The starting design is a 65-residue minibinder of three helices: SEYEEAAEEYLDRALALLRGGESEESEFEAMDYLTEALRYYRKSGSGKSLREMFRRAIREILRSQ

Its target is the regulatory protein GemA from Betaproteobacteria: MKRTGKNRLIQLIKIGQKRLGWEDDLYRAWLERHTGKRSCKDCSEAELSALADELRDLGALDQAGAVTSPPGGSGPDRPTRRQWSAALGLAKKCGLTGKPDDPAFVTFCKRIAKVENPRFLTRDGISNIMNGLERWLRYKQNKREK

Co-folded model of the target and the binder:
């Protein structure tokens, strides 16, 4: 089994550092706090993987530049690629990360749009999510204009 | 840190609104607070304790509707 491993993890961590706007001193302190080391080169692959997981939880890796498939399966009842792109674009306008596994997006879908699991959405479900996001965006805009 | 304290405060406000909220506007305000909590959490560079707190709080919200 071929490991692509350590160098890609280091690249992801550097992308996350840039995304969060961390200066080198903060980055080094964060790295040392979590691994005991001041350089990614000194970290094990397991340590780097844990660091990358933390950056994902912080939302720092949601723009790695790769085009991804829509969440969920395929089929006639599933949202189209365009619908997913529009829904996640609206989520970003509301201040979310634009990732479908974003904890705040999942909370919005389940709590406010009443969609139990966004991974198994129908076209009606994603339309409800988009309508709810548009109302939330309007609420935010109206609050700011007052 | 000040960022961690802000994240916790905003998270508590979001949870309180979602537990008691009966209007769409109250739920939107809760989502505004949750978004701010996550923004401050990301700025804090905080360790696993704040990450765990957010994960548990979100799980609780999703189960309590």
């Amino acid at each position: 089994m071929k490991r692509t491993g350590k160098n890609r993890l280091i690249q992801l961590i550097k992308i996350g550092q840039k995304r969060l706007g961390w200066e080198d001193d903060l980055y080094r302190a964060w790295l040392e706090r979590h691994t005991g080391k001041r350089s990614c080169k000194d970290c094990s692959e397991a340590e780097l993987s844990a660091l990358a997981d933390e950056l994902r939880d912080l939302g720092a890796l949601d723009q790695a530049g790769a085009v991804t498939s829509p969440p969920g399966g395929s089929g006639p009842d599933r949202p189209t690629r365009r619908q997913w792109s529009a829904a996640l674009g609206l989520a970003k306008k509301c201040g979310l990360t634009g990732k479908p596994d974003d904890p705040a997006f999942v909370t919005f879908c389940k709590r406010i749009a009443k969609v139990e699991n966004p991974r198994f959405l129908t076209r009606d479900g994603i339309s409800n999510i988009m309508n709810g996001l548009e109302r939330w965006l309007r609420y935010k805009q109206n609050k700011r204009e007052k | 840190s000040e960022y961690e304290e802000a994240a916790e405060e905003y998270l508590d406000r979001a949870l309180a609104l979602l537990r008691g909220g009966e209007s769409e506007e109250s739920e939107f305000e809760a989502m505004d607070y949750l978004t701010e909590a996550l923004r401050y959490y990301r700025k804090s560079g905080s360790g696993k304790s704040l990450r765990e707190m957010f994960r548990r709080a979100i799980r609780e919200i999703l189960r309590s509707q």

All structures and binding outcomes here are computational estimates, and none has been measured.

The binder's second helix supplies most of the interface. Its Phe28 and Met31 lie against target Phe108, Ile112 and Trp136, while its Glu24, Glu27 and Asp32 pair with positively charged target side chains. The third helix runs past target Pro103, Thr107 and Lys110. Every mutation is made in the current lead, the best binder so far, which is initially the starting design.

## Mutant 1

What does Asp32 to Leu, in helix 2, do?

Result: It is strongly disfavored by the calculation. Asp32 hydrogen-bonds to target Trp136 and forms salt bridges with Lys140 and Lys143. Leucine can do neither, which probably explains why the mutant cannot be placed reliably.

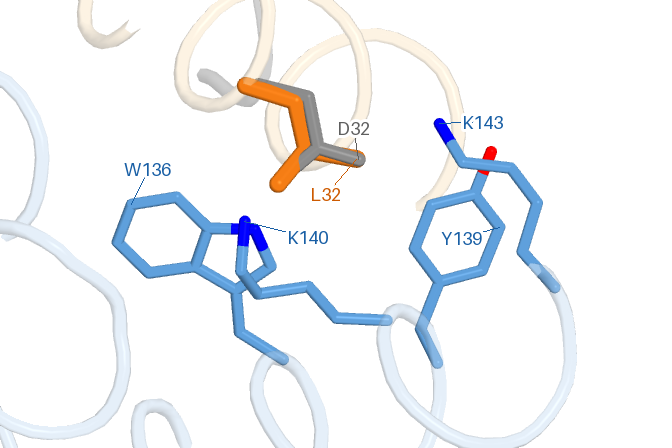
Asp32 to Leu on the lead's pose, with the old side chain gray, the new orange, and target Trp136, Lys140 and Lys143 blue. Here and below, any dashes link polar atoms that lie close in one sampled model; some don't hold up in repeat predictions, and the text doesn't count them.

## Mutant 2

How do Leu18 to Gln (helix 1) and Leu34 to Phe (helix 2) fare together?

Result: They come out behind in the prediction. Gln18 keeps leucine's contacts with target Arg111. Position 34 still meets target Ala104 but loses Thr107, and the binder shifts. The ring may fit poorly, though neither mutation is isolated.

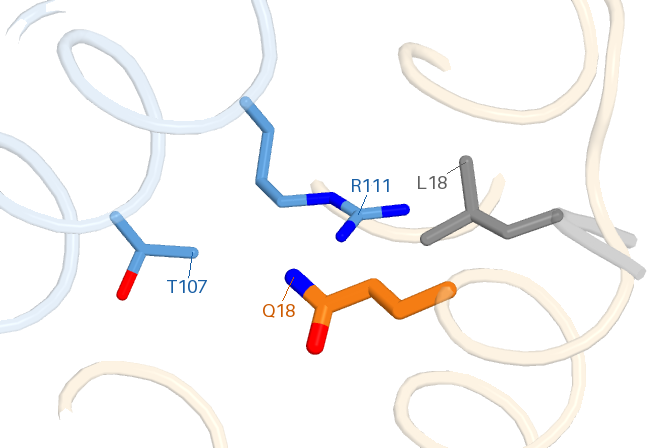
Leu18 to Gln beside target Thr107 and Arg111.

## Mutant 3

What follows from Thr35 to Phe in helix 2?

Result: It is predicted to weaken binding greatly. Thr35 only grazes target Gly95, Leu96 and Trp136, and with phenylalanine no dependable arrangement emerges. The space is probably too small for a ring.

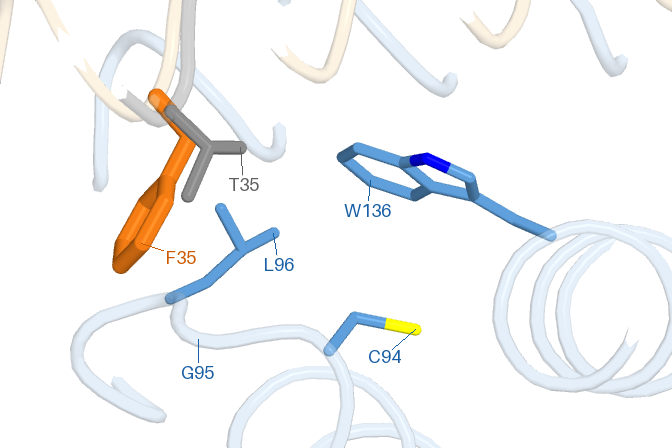
Thr35 to Phe near target Gly95, Leu96 and Trp136.

## Mutant 4

What about Phe28 to Val with Leu62 to Gln in helix 3?

Result: The pair falls far behind in the prediction. Phe28 nestles among target Phe108, Ile112, Arg135, Trp136 and Tyr139, and Leu62 rests against target Val106, Thr107 and Lys110. The mutant's placement is uncertain, and lost nonpolar surface at either site could be responsible.

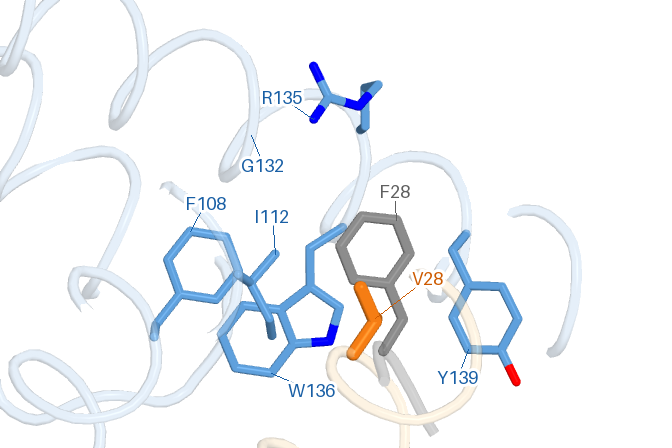
Phe28 to Val on the lead's pose, amid target Phe108, Trp136 and Tyr139.

## Mutant 5

How does Leu18 to Ala fare?

Result: It is favored by the calculation and becomes the current lead. Alanine gives up leucine's side-chain contact with target Arg111 but keeps the backbone hydrogen bond, and binder Glu27 now lies against that arginine. Trimming the side chain may let the two settle together.

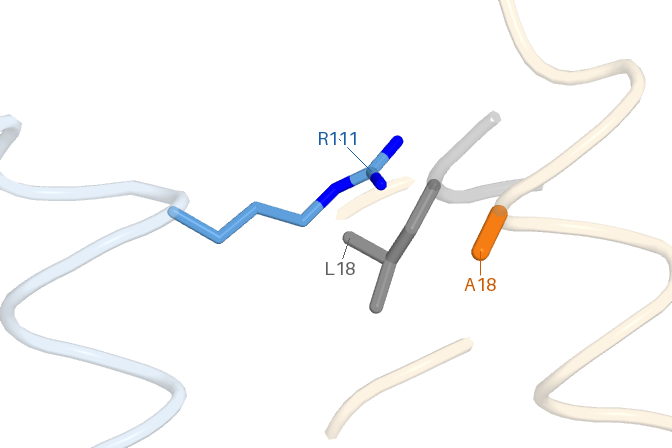
Leu18 to Ala beside target Arg111.

## Mutant 6

What happens with Ala18 to Asp and Phe28 to Leu?

Result: Predicted binding weakens sharply. Asp18 forms a salt bridge with target Arg111, but the binder shifts and its Ile61 and Ser64 lose their hydrogen bonds to that residue. Leu28 reaches only target Trp136 and Tyr139, suggesting that it cannot span the patch as phenylalanine does. Either mutation may contribute.

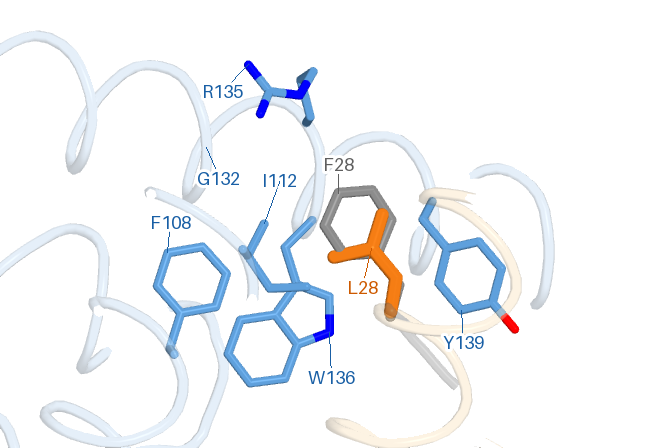
Phe28 to Leu amid target Phe108, Trp136 and Tyr139.

## Mutant 7

How do Glu27 to Lys, Phe28 to Leu, Met31 to Ser and Arg51 to Asn combine?

Result: The calculation heavily disfavors them and finds no convincing placement. Salt bridges from Glu27 to target Arg111 and from Arg51, in helix 3, to target Asp57 become impossible, and two central nonpolar side chains shrink. These effects cannot be separated.

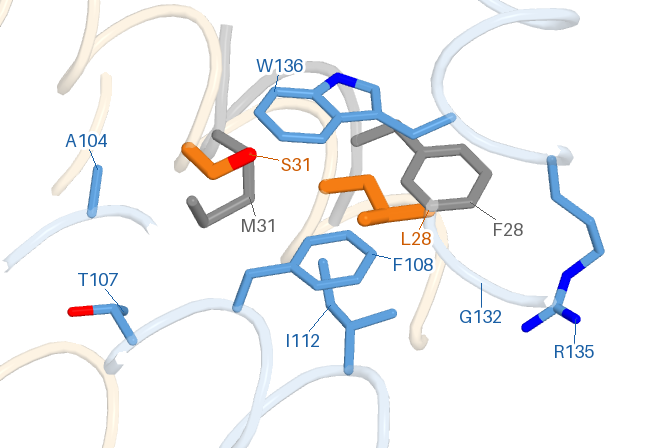
Phe28 to Leu and Met31 to Ser on the lead's pose, by target Phe108 and Trp136.

## Mutant 8

What do Arg42 to Asn (helix 2) and Leu50 to Val (helix 3) do?

Result: They are predicted to weaken binding. Arg42 touches target Leu58 and hydrogen-bonds to its backbone, which the shorter asparagine apparently cannot reach. Binder Phe28 also loses target Phe108. Position 50 has no lasting target contact either way, but could matter through the binder's fold.

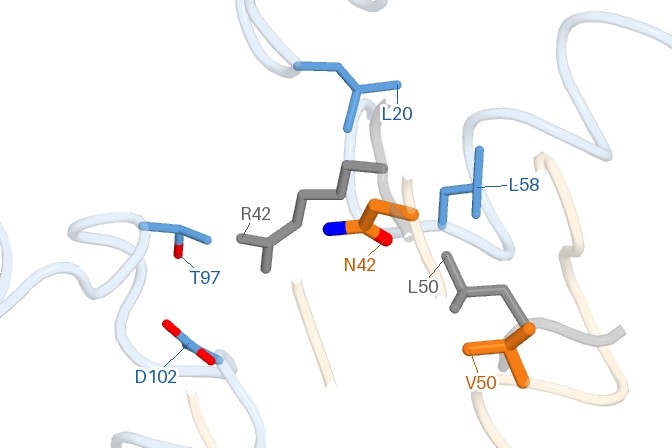
Arg42 to Asn and Leu50 to Val, with target Leu58 and Asp102.

## Mutant 9

What is the effect of Glu29 to Asp in helix 2?

Result: It comes out far behind in the prediction, with no trustworthy pose. Glu29 only brushes target Tyr139 in the current lead, so the contacts do not explain so large a drop.

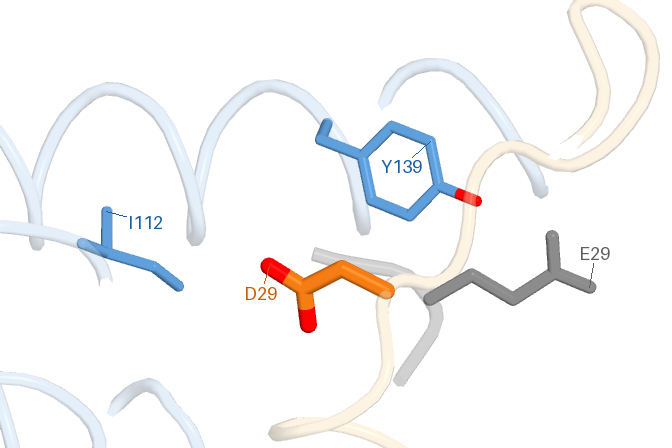
Glu29 to Asp on the lead's pose, with target Ile112 and Tyr139.

## Mutant 10

How do Glu27 to Phe and Phe54 to Leu (helix 3) fare?

Result: They come out ahead in the prediction, and both are carried forward. Phe27 gives up the salt bridge but still lies against target Arg111 and Ile112, and adds Phe108. A ring plausibly suits these nonpolar neighbors and arginine's flat face. Leu54 just skims target Asp57, where Phe54 had no steady contact, so it may contribute too.

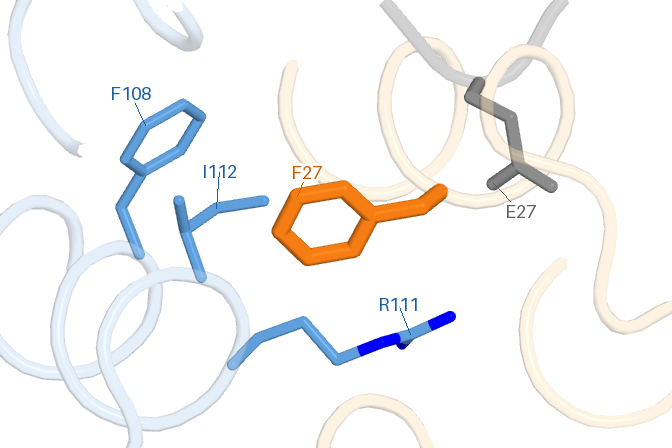
Glu27 to Phe beside target Phe108, Arg111 and Ile112.

## Mutant 11

What comes of Phe28 to Ile with Met31 to Val?

Result: The pair is strongly disfavored by the calculation, which leaves the pose unresolved. Both original residues press against target Phe108 and Trp136. The replacements are nonpolar but shorter and branched near the backbone, suggesting that reach and shape matter here.

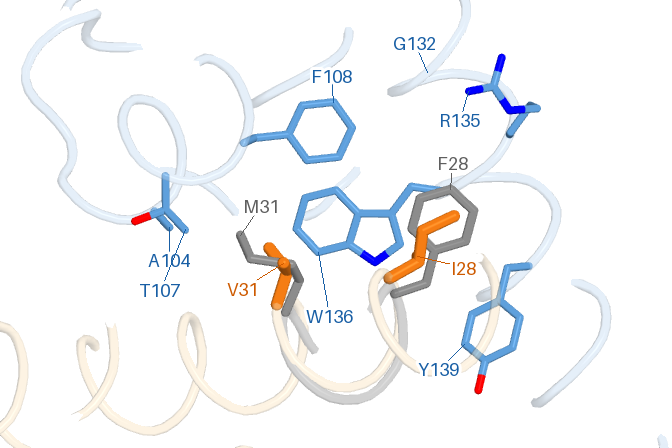
Phe28 to Ile and Met31 to Val on the lead's pose, by target Phe108 and Trp136.

## Mutant 12

What about Phe28 to Trp, Met31 to Asn, Leu54 to His and Ser64 to Trp?

Result: Together they are predicted to weaken binding greatly. Trp28 keeps the ring's neighbors and adds target Gly132, while His54 reaches target Pro103 and Val106. However, Asn31 loses target Ala104, Thr107 and Phe108, and Trp64 trades a hydrogen bond to target Arg111 for simple contact. Losing methionine is a plausible but unproven cause.

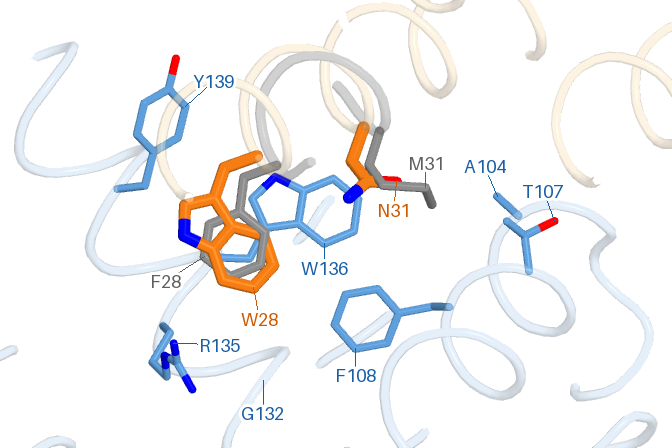
Phe28 to Trp and Met31 to Asn amid target Ala104, Phe108 and Trp136.

## Mutant 13

What do Glu25 to Asp and Leu34 to Tyr, both in helix 2, do?

Result: They land far behind in the prediction. Each keeps its target neighbor, Tyr139 and Ala104 respectively, but binder Met31 loses target Thr107 and binder Leu38 loses target Pro103. The bulkier tyrosine may disturb nearby packing.

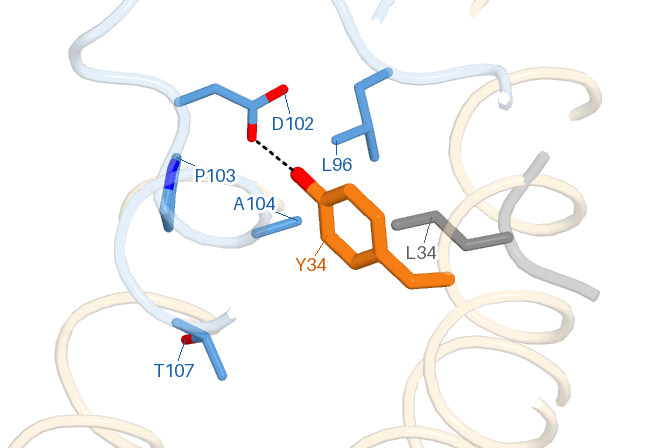
Leu34 to Tyr near target Pro103, Ala104 and Thr107.

## Mutant 14

How does Leu34 to Tyr fare alone?

Result: The calculation heavily disfavors it. Tyr34 meets target Leu96 as well as Ala104, but the binder shifts, separating its Phe27 from target Ile112 and its Met31 from target Thr107. Tyrosine alone thus suffices for a large drop, perhaps by displacing the helix.

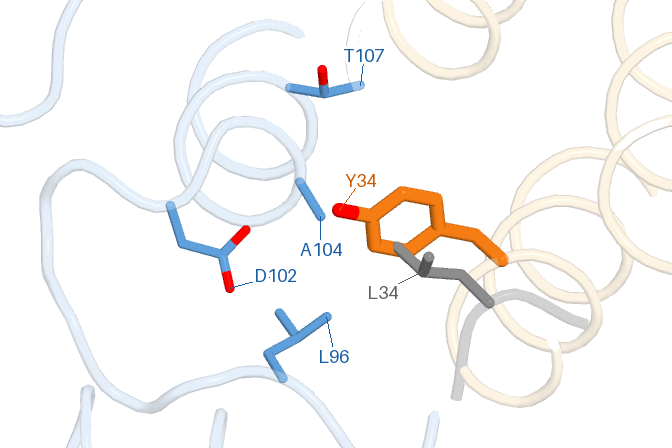
Leu34 to Tyr near target Leu96 and Ala104.

## Mutant 15

What if Glu22 to Asp, in a loop, accompanies Leu34 to Tyr?

Result: Predicted binding is again much weaker. Position 22 goes from a glancing contact with target Arg111 to a backbone hydrogen bond. That apparently cannot offset the tyrosine, and binder Met31 once more loses target Thr107.

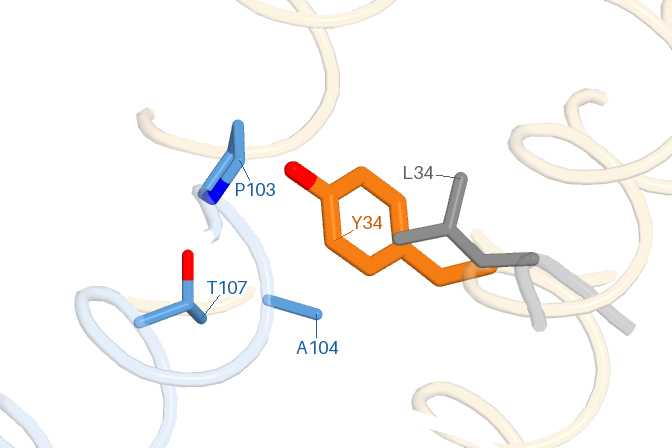
Leu34 to Tyr beside target Pro103, Ala104 and Thr107.

## Mutant 16

How do Thr35 to Val, Glu36 to Arg, Gly47 to Ser and Arg56 to Glu combine?

Result: They are predicted to strengthen binding, and all four enter the current lead. Val35 keeps threonine's contacts with target Gly95 and Leu96 and adds Trp136. Similar in size but nonpolar, it may suit a space too tight for phenylalanine. Loop position 47 stays marginal, and positions 36 and 56 have no steady target partner before or after. No single mutation can be credited.

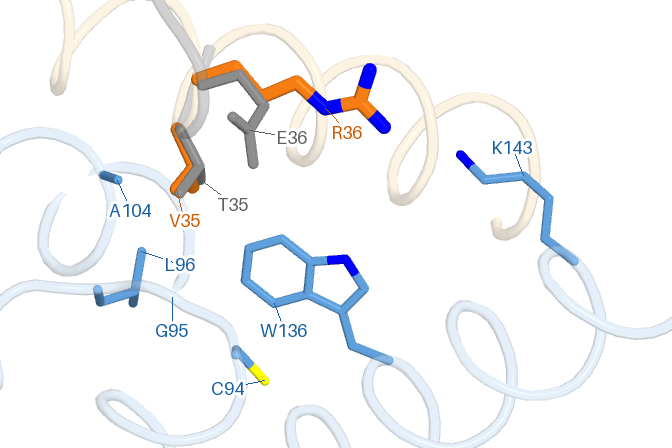
Thr35 to Val and Glu36 to Arg, with target Gly95, Leu96 and Trp136.

## Mutant 17

What happens with Phe27 to Glu and Arg39 to Glu, both in helix 2?

Result: They are disfavored by the calculation. Glu27 regains its salt bridge with target Arg111 but loses Phe108. Glu39 cannot donate arginine's hydrogen bond to the backbone of target Gly95, and binder Val35 loses target Gly95 and Leu96. Either mutation could be responsible.

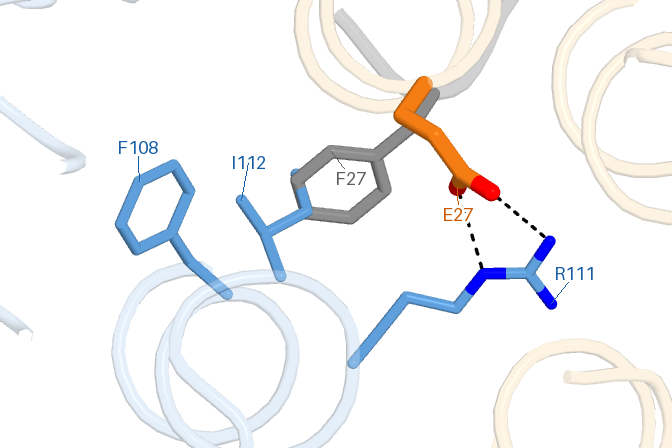
Phe27 to Glu beside target Phe108, Arg111 and Ile112.

## What GemA asks of a binder

Mutant 16 is the best design overall, far ahead of the start in the prediction. It carries Ala18, Phe27, Val35, Arg36, Ser47, Leu54 and Glu56: SEYEEAAEEYLDRALALARGGESEESFFEAMDYLVRALRYYRKSGSSKSLREMLREAIREILRSQ

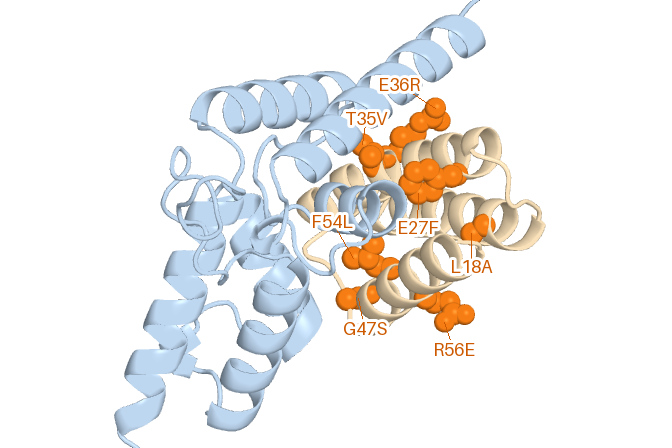
The final complex, with the target pale blue, the binder pale orange and the changed side chains as orange spheres.

The predictions favor a nonpolar face on binder helix 2, with phenylalanine at 28 and a long, flexible methionine at 31 covering target Phe108 and Trp136. Beside them, they favor aspartate at 32 for target Trp136 and Lys140, glutamate over aspartate at 29, and a small alanine at 18. An aromatic ring at 27, a compact valine at 35, arginines at 39 and 42, and leucine at 62 also appear helpful, though that evidence comes from combined mutations.

The predictions argue against aromatic rings at binder positions 34 and 35, leucine at 32, and combinations that shrink 28 or 31. A newly gained contact appears to be worth little if the central helix loses its fit.